Client: The target is a DUF7768 domain-containing protein from Gammaproteobacteria, possibly just one domain of it.

Target sequence: MQTKLIYVAGPYRGVTQEAIKLNIAVAKQVGKLVAQKGWMPVIPHLNTCEFELIAPELKDEFWLEGTMELMRRCWAVVLCPGWQNSSGTLAEIKEAKRLNLTVYETEHHVPKLEALWS

Starting nanobody, numbered sequentially: EVQLVESGGGLVQAGGSLRLSCVASGIDLRLSRIAWYRQPPGNERDWVATIMGKEPNYADSVKGRFTVSRDNAKNTLYLQMNSLEPEDTATYYCWDHDSQIWGQGTLVTVSS

Modelled complex:
């Protein structure tokens, strides 16, 4: 079967480093759960983490537009818990809806990939 | 190489029906996310419908009037358009998400 991508959208930023680590761990868990259903997760929390620290000359817009482009290439979007409180995630949901990508509010709603074929 | 070829467009009276076809090569429509878009004269391209595997979704403006279906043996996607209105006048395109390839389009004109 061909690889199909699903974008994992959720909070990244936090007041503390512990909050950021928790957000990354939540995104990993959601990514794992959809991977177990056959999807290849695209997890921006893992893809671009620490670049704000090691490439601070690049503005937030660069990273946000780049991860938005990753989302545009996916078949669907799955939301992490806490998405309601993340301005970045809300912007991604708006763009996903504009592009008519399926948005799953929780990983429980993500179908097994093989169920799309049968 | 992915190719998409639309056909079935033409002139139809308001209230009428048409069925458009999109014949695909280079991809397997069973395993694809394919969409119908339309571009009204002088306007931007608008989303009409998507089929992701076997699951269709529709723009609000066409729900209940348009139906997407697929013939896997012919690797062909169909758009059945019923209860056509003059605002449905547009060039209709199919688009493959993964390859980013567009078809050439087929013109639908709905006269009042």
């Amino acid at each position: 079967m061909q690889t199909k991508l699903i974008y994992v959208a959720g909070p990244y930023r936090g007041v503390t480093q512990e909050a950021i680590k928790l957000n990354i761990a939540v995104a990993k868990q959601v990514g794992k759960l959809v991977a177990q259903k056959g999807w290849m997760p695209v997890i921006p929390h893992l893809n671009t983490c620490e670049f704000e620290l090691i490439a601070p000359e690049l503005k937030d817009e660069f990273w946000l537009e780049g991860t938005m482009e990753l989302m545009r290439r996916c078949w669907a979007v799955v939301l992490c818990p806490g998405w309601q409180n993340s301005s970045g995630t809300l912007a991604e949901i708006k763009e996903a809806k504009r592009l008519n990508l399926t948005v799953y509010e929780t990983e429980h709603h993500v179908p097994k990939l093989e169920a799309l074929w049968s | 190489e992915v190719q998409l070829v639309e056909s079935g467009g033409g002139l139809v009276q308001a209230g009428g029906s048409l069925r458009l076809s999109c014949v695909a090569s280079g991809i397997d429509l069973r395993l694809s996310r394919i969409a119908w878009y339309r571009q009204p004269p002088g306007n931007e391209r608008d989303w009409v419908a998507t089929i992701m595997g076997k699951e269709p979704n529709y723009a609000d403006s066409v729900k209940g009037r348009f139906t997407v279906s697929r013939d896997n043996a012919k690797n062909t996607l169909y758009l059945q358009m019923n209860s056509l209105e003059p605002e449905d006048t547009a060039t209709y395109y199919c688009w493959d998400h993964d390859s980013q390839i567009w078809g050439q389009g087929t013109l639908v004109t709905v006269s009042s």

Consultant: Every structure and outcome here is computed, not measured in an experiment.

Client: Judge the M52Y/G53Y design: does predicted binding drop?

Consultant: Yes, it drops sharply. In the binder's CDR2, Met52 lies against target Trp75 and Leu116, which Gly53 only grazes. With both tyrosines, the binder has no reliable placement. The rings may crowd this patch, but neither can be blamed individually.

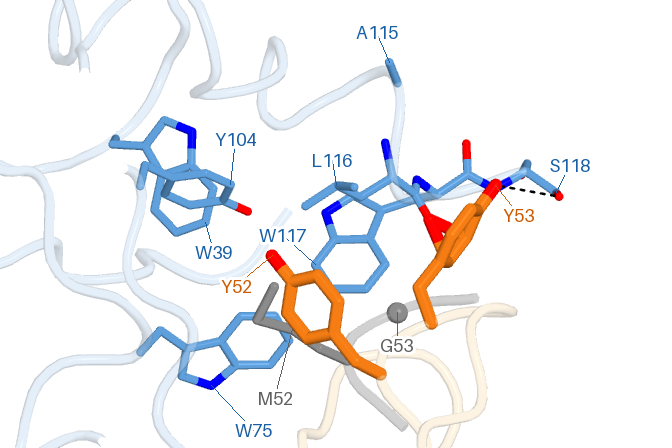
M52Y/G53Y near target Trp75 and Leu116, with old side chains gray, new ones orange and target residues blue. Each close-up shows one of several predicted models, with close polar atoms joined by dashes; the text goes by what most predictions agree on, which may be fewer bonds.

Client: Is K54V a predicted improvement or regression over the current lead?

Consultant: Neither; it performs on par, so the starting design stays. Valine keeps CDR2 Lys54's backbone hydrogen bond with target Leu116 and its contact with Ser118. It loses a hydrogen bond to Ser118's backbone, while both it and binder Glu55 gain contact with Leu116. Those changes may cancel.

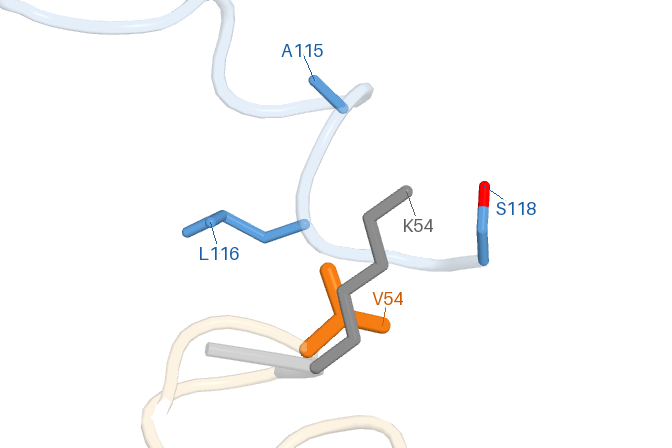
K54V beside target Ala115, Leu116 and Ser118.

Client: Does G53D weaken or strengthen the modelled association?

Consultant: It weakens it greatly, leaving the binding position uncertain. Binder Gly53 only brushes target Trp75 and Leu116. Aspartate may put a charge in greasy surroundings, or disfavor a loop shape that glycine allows.

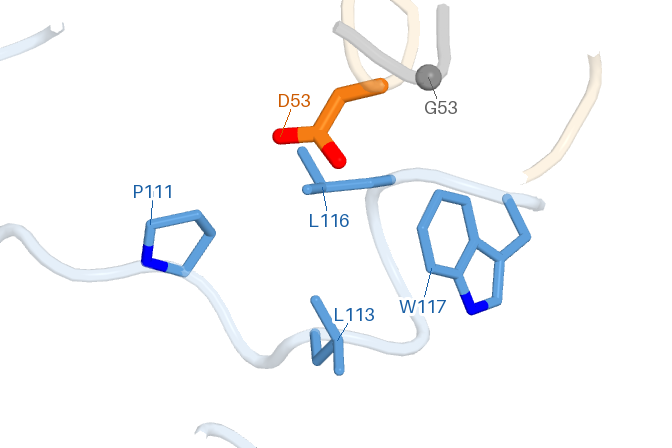
G53D, overlaid on the earlier design's pose, near target Leu116 and Trp117.

Client: Any predicted binding penalty from D98I?

Consultant: Yes, a large one. Asp98, in the binder's CDR3, forms a salt bridge with target Lys4, and both touches and hydrogen-bonds to Trp75. Isoleucine's side chain can make neither polar interaction, which probably explains why no dependable complex emerges.

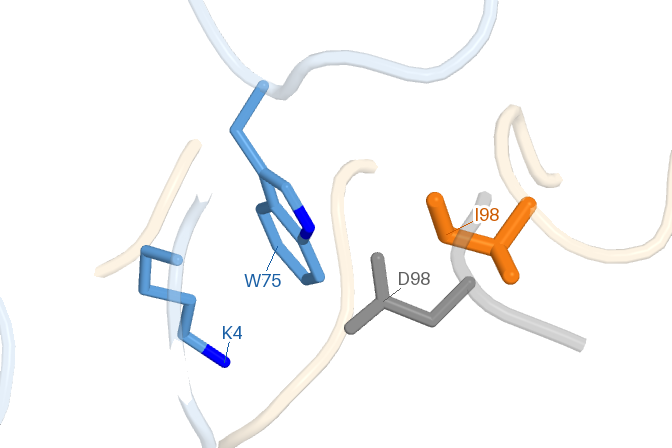
D98I beside target Lys4 and Trp75.

Client: M52E: keep or toss, binding-wise?

Consultant: Toss; predicted binding is far worse, with no settled pose. Binder Met52 offers a flexible, nonpolar chain to target Trp75 and Leu116. Glutamate is similar in length, but burying its charge there is probably costly.

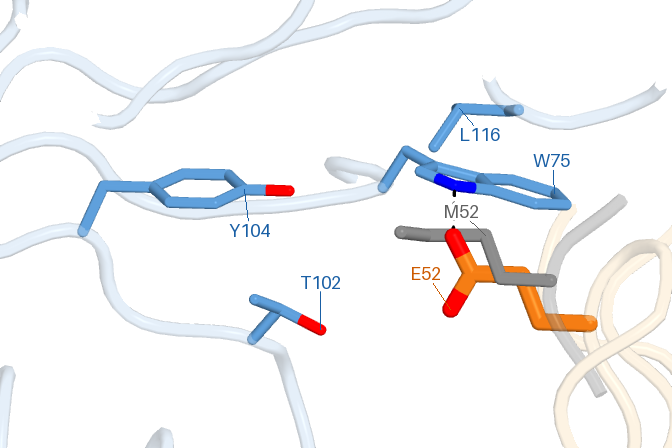
M52E near target Trp75 and Leu116.

Client: What's K54Q/D98Y likely to do to binding?

Consultant: Likely diminish it greatly, and the binder cannot be placed reliably. Binder position 54 has tolerated valine, so I suspect the loss of Asp98's salt bridge to target Lys4. The pair doesn't isolate that, though.

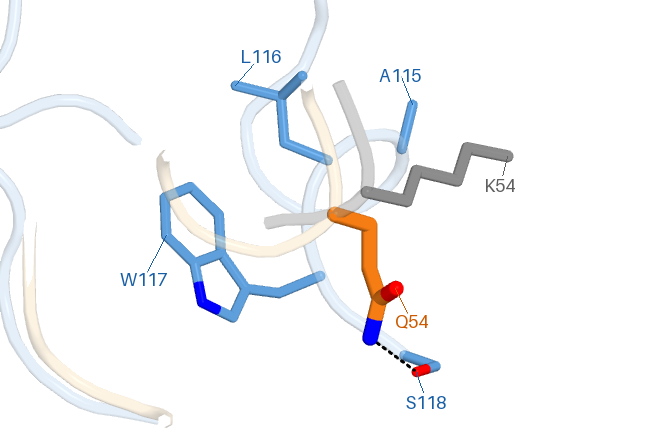
K54Q near target Leu116 and Ser118.

Client: Judge L31D/S99Q: does predicted binding drop?

Consultant: Yes, it drops. CDR1 position 31 keeps its backbone hydrogen bond to target Lys4, but trades leucine's contact with Trp117 for one with Gln2. Binder Glu55 gains contact with target Leu116, while CDR3 position 99 makes no lasting contact as either residue. Losing nonpolar cover on Trp117 is the likelier cause.

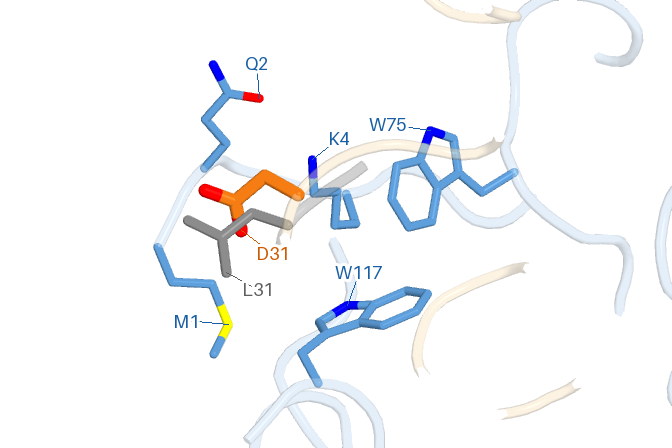
L31D among target Gln2, Lys4 and Trp117.

Client: Is R30L/H97V a predicted improvement or regression?

Consultant: A large regression, with no trustworthy pose. CDR1 Arg30 hardly reaches target Trp117, whereas CDR3 His97 rests against Arg73 and Cys74 and hydrogen-bonds to the backbone of Arg72 and Cys74. Valine's side chain cannot supply those bonds, though R30L may also contribute.

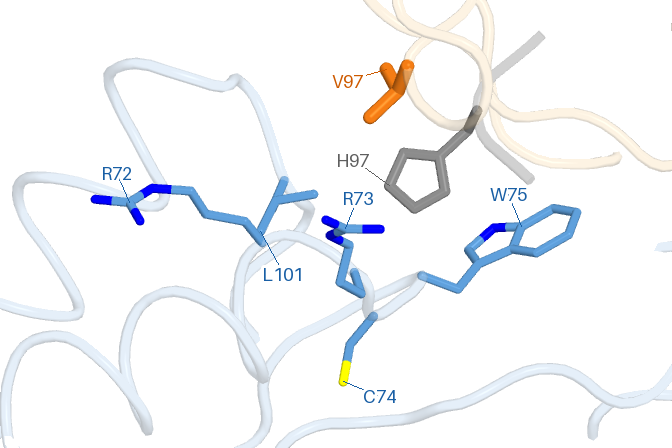
H97V beside target Arg72, Arg73 and Cys74.

Client: Does S32D weaken or strengthen the modelled association?

Consultant: It weakens it, and the placement becomes uncertain. CDR1 Ser32 only skims target Trp75, so lost contacts explain little. A new charge beside that ring may be unwelcome.

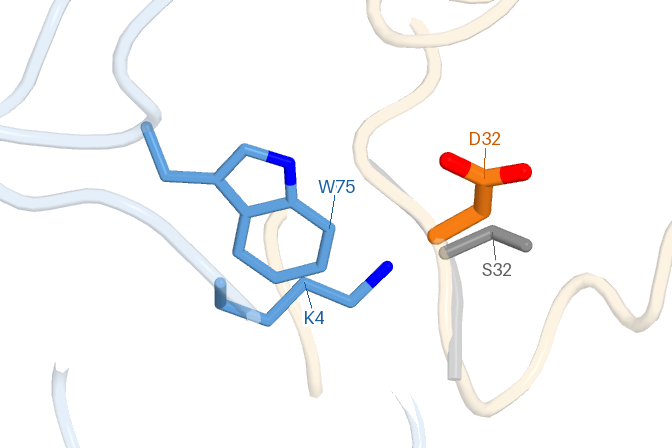
S32D near target Lys4 and Trp75.

Client: Any predicted binding penalty from E55I/Q100R?

Consultant: None; it's a bonus, and this becomes the current lead. In CDR2, Glu55 scarcely meets target Leu116, while Ile55 nestles against it, a natural hydrophobic pairing. In CDR3, Gln100 has no steady partner, while Arg100 lies along target Arg73 despite their like charges. Binder His97 swaps its packing against Arg73 for a hydrogen bond to that residue's backbone. Either mutation, or both, could supply the gain.

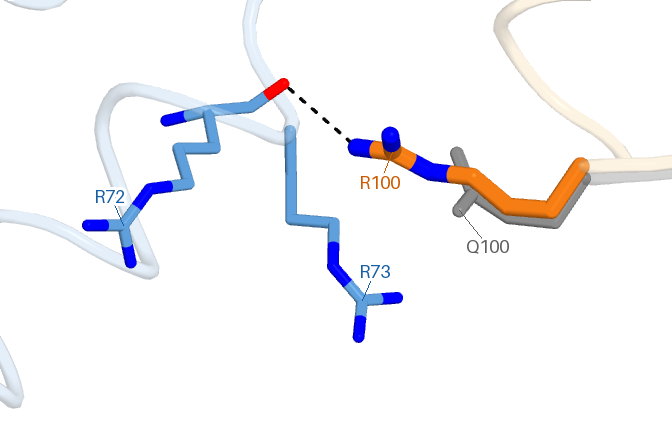
Q100R beside target Arg72 and Arg73.

Client: L31D alone, on the new lead: keep or toss?

Consultant: Toss; predicted binding worsens. Binder Leu31 here touches target Gln2 and Trp117. Aspartate keeps Gln2 and the backbone bond to Lys4, even adding a salt bridge to Lys4, but loses Trp117. Binder Arg30 and Lys54 pick up contacts with Trp117, while His97 leaves target Trp75. Apparently the salt bridge cannot repay the lost packing.

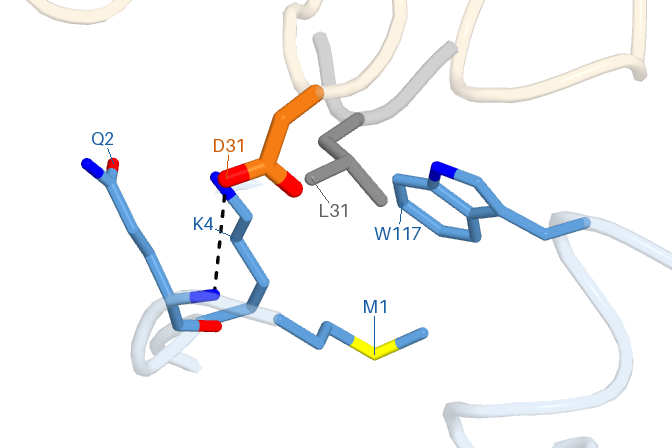
L31D near target Gln2, Lys4 and Trp117.

Client: What's R30I/G53D likely to do to binding?

Consultant: Likely diminish it severely, with no convincing pose. Binder Arg30 and Gly53 both sit at the fringe of target Trp117, with Gly53 also near Trp75 and Leu116. G53D alone did similar harm earlier, so this says little about isoleucine.

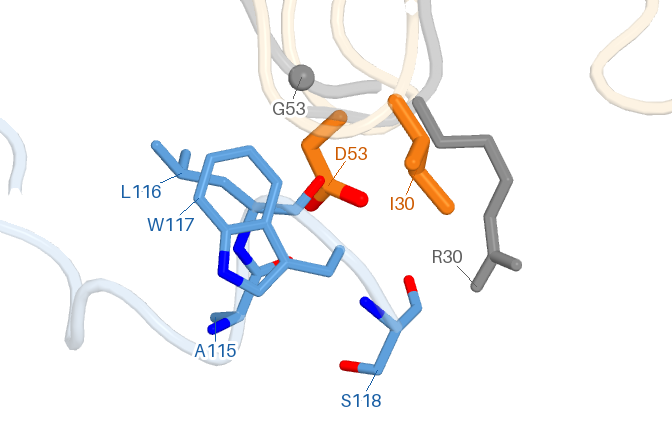
R30I/G53D, overlaid on the earlier design's pose, near target Leu116 and Trp117.

Client: Judge L31D/R100Q: does predicted binding drop?

Consultant: Yes, it drops. Binder Asp31 retains only the backbone bond to target Lys4, and Gln100 lets go of Arg73. Binder His97 returns to packing against Arg73, and both it and Asp98 lose packing with target Trp75. Since L31D already hurts alone, Arg100's own worth remains unclear.

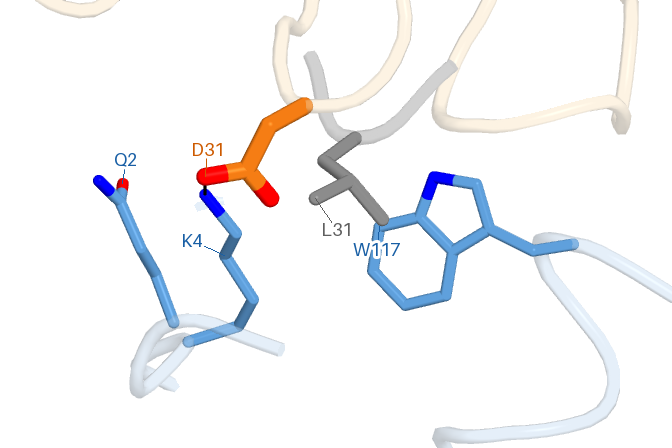
L31D with target Gln2, Lys4 and Trp117.

Client: Is L31Y a predicted improvement or regression over the current lead?

Consultant: A large improvement, and it becomes the current lead. Binder Tyr31 has the same partners as leucine, touching target Gln2 and Trp117 and bonding to Lys4 through its backbone. The contacts alone therefore don't explain the gain. Plausibly, the broad ring covers Trp117 better while its hydroxyl suits the polar Gln2.

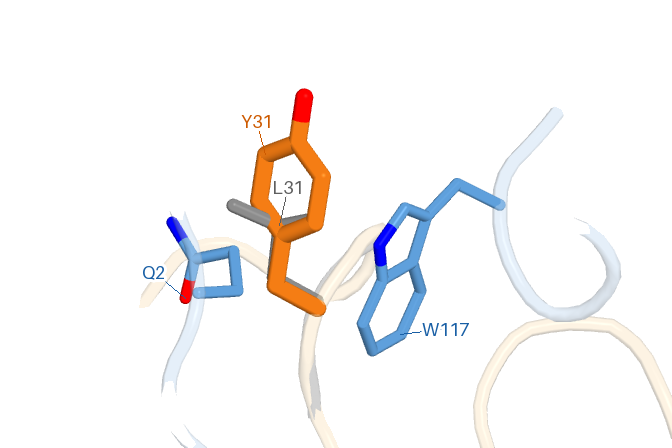
L31Y beside target Gln2 and Trp117.

Client: Does R33S/M52N weaken or strengthen the modelled association?

Consultant: It weakens it greatly. In the lead, CDR1 Arg33 hydrogen-bonds to the backbone of target Trp75 and Asn100 and lies against Trp75 and Leu101. Binder Met52 spans target Trp39, Trp75 and Leu116. Each replacement reaches only Trp75, and binder His97 loses packing with target Cys74 and Trp75. Both new side chains seem too short, though their effects can't be separated.

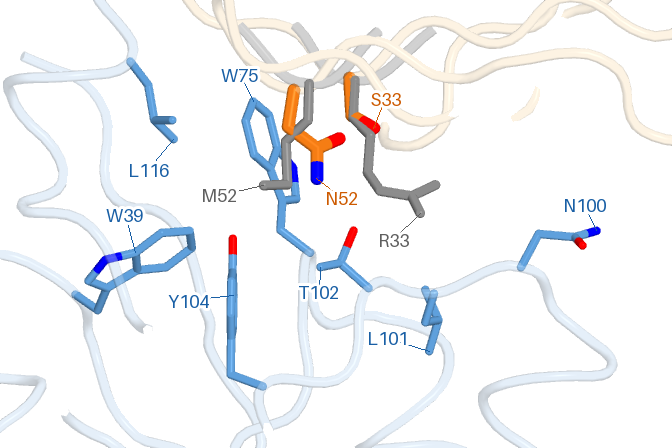
R33S/M52N among target Trp39, Trp75, Asn100, Leu101 and Leu116.

Client: Any predicted binding penalty from Y31M/K54F?

Consultant: Yes, a heavy one. Binder Met31 keeps tyrosine's partners, while Phe54 holds the backbone bond with target Leu116 but shifts its packing from Leu116 to Trp117 and Ser118. Losing the ring at 31 may matter, as may the new bulk at 54; the contacts don't settle it.

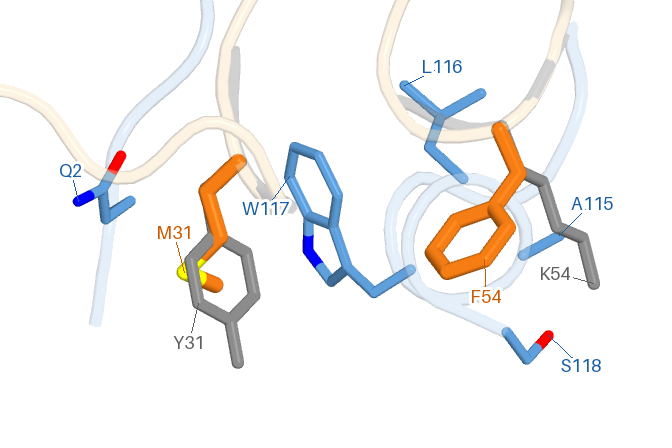
Y31M/K54F near target Gln2, Leu116, Trp117 and Ser118.

Client: Y31F/S32N: keep or toss, binding-wise?

Consultant: Toss; predicted binding worsens. Binder Phe31 keeps target Trp117 and the backbone bond to Lys4 but loses Gln2, hinting that tyrosine's hydroxyl helps. Binder Asn32 only grazes target Lys4 and Trp75, yet may share the blame.

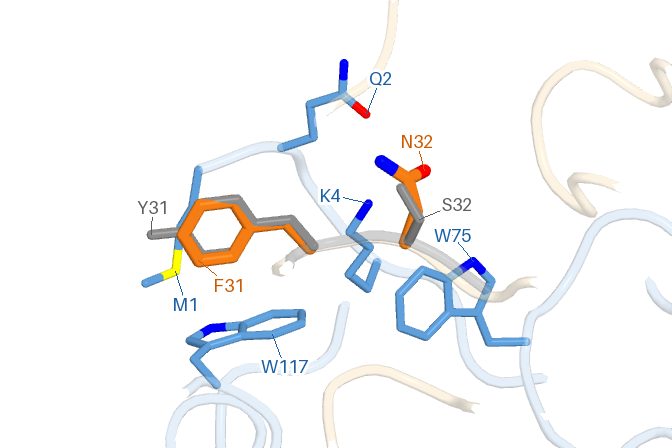
Y31F/S32N near target Gln2, Lys4, Trp75 and Trp117.

Client: Which design comes out best overall?

Consultant: The one carrying L31Y/E55I/Q100R. It is predicted to bind far better than the start, with a confidently modelled interface.

Final sequence: EVQLVESGGGLVQAGGSLRLSCVASGIDLRYSRIAWYRQPPGNERDWVATIMGKIPNYADSVKGRFTVSRDNAKNTLYLQMNSLEPEDTATYYCWDHDSRIWGQGTLVTVSS

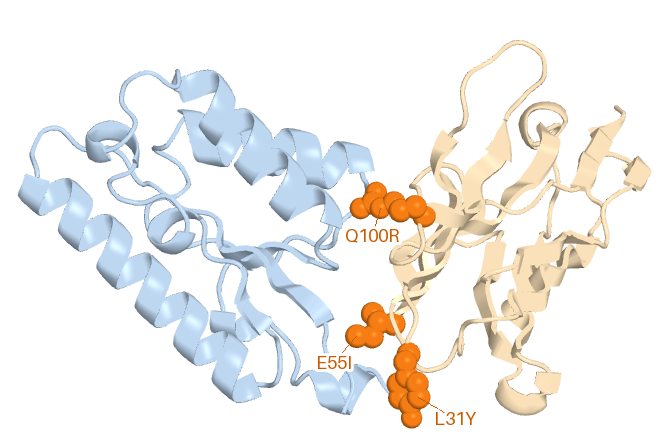
The final complex, with the target pale blue, the binder pale orange and side chains that differ from the start as orange spheres.

Client: So what does this target want from a binder?

Consultant: The predictions favor nonpolar cover for its tryptophans and Leu116, bordered by specific polar bonds. On the binder, that means tyrosine at 31 against target Trp117 and Gln2, and a long, nonpolar methionine at 52 against target Trp39, Trp75 and Leu116. Binder Asp98 supplies the charge for target Lys4 and a hydrogen bond to Trp75.

Binder Arg33 and His97 bond to the target's backbone and look worth keeping, though each is changed only alongside another mutation. Binder Ile55 and Arg100 are favored as a pair, facing target Leu116 and Arg73. Binder position 54 bonds through its backbone and accepts valine as well as lysine. In the framework, Trp47 touches target Asn100, and Arg70 hydrogen-bonds to target Ser118.

The predictions favor keeping glycine at binder position 53, and avoiding acidic side chains at 31, 32, 52 and 53, or a hydrophobic one in place of Asp98.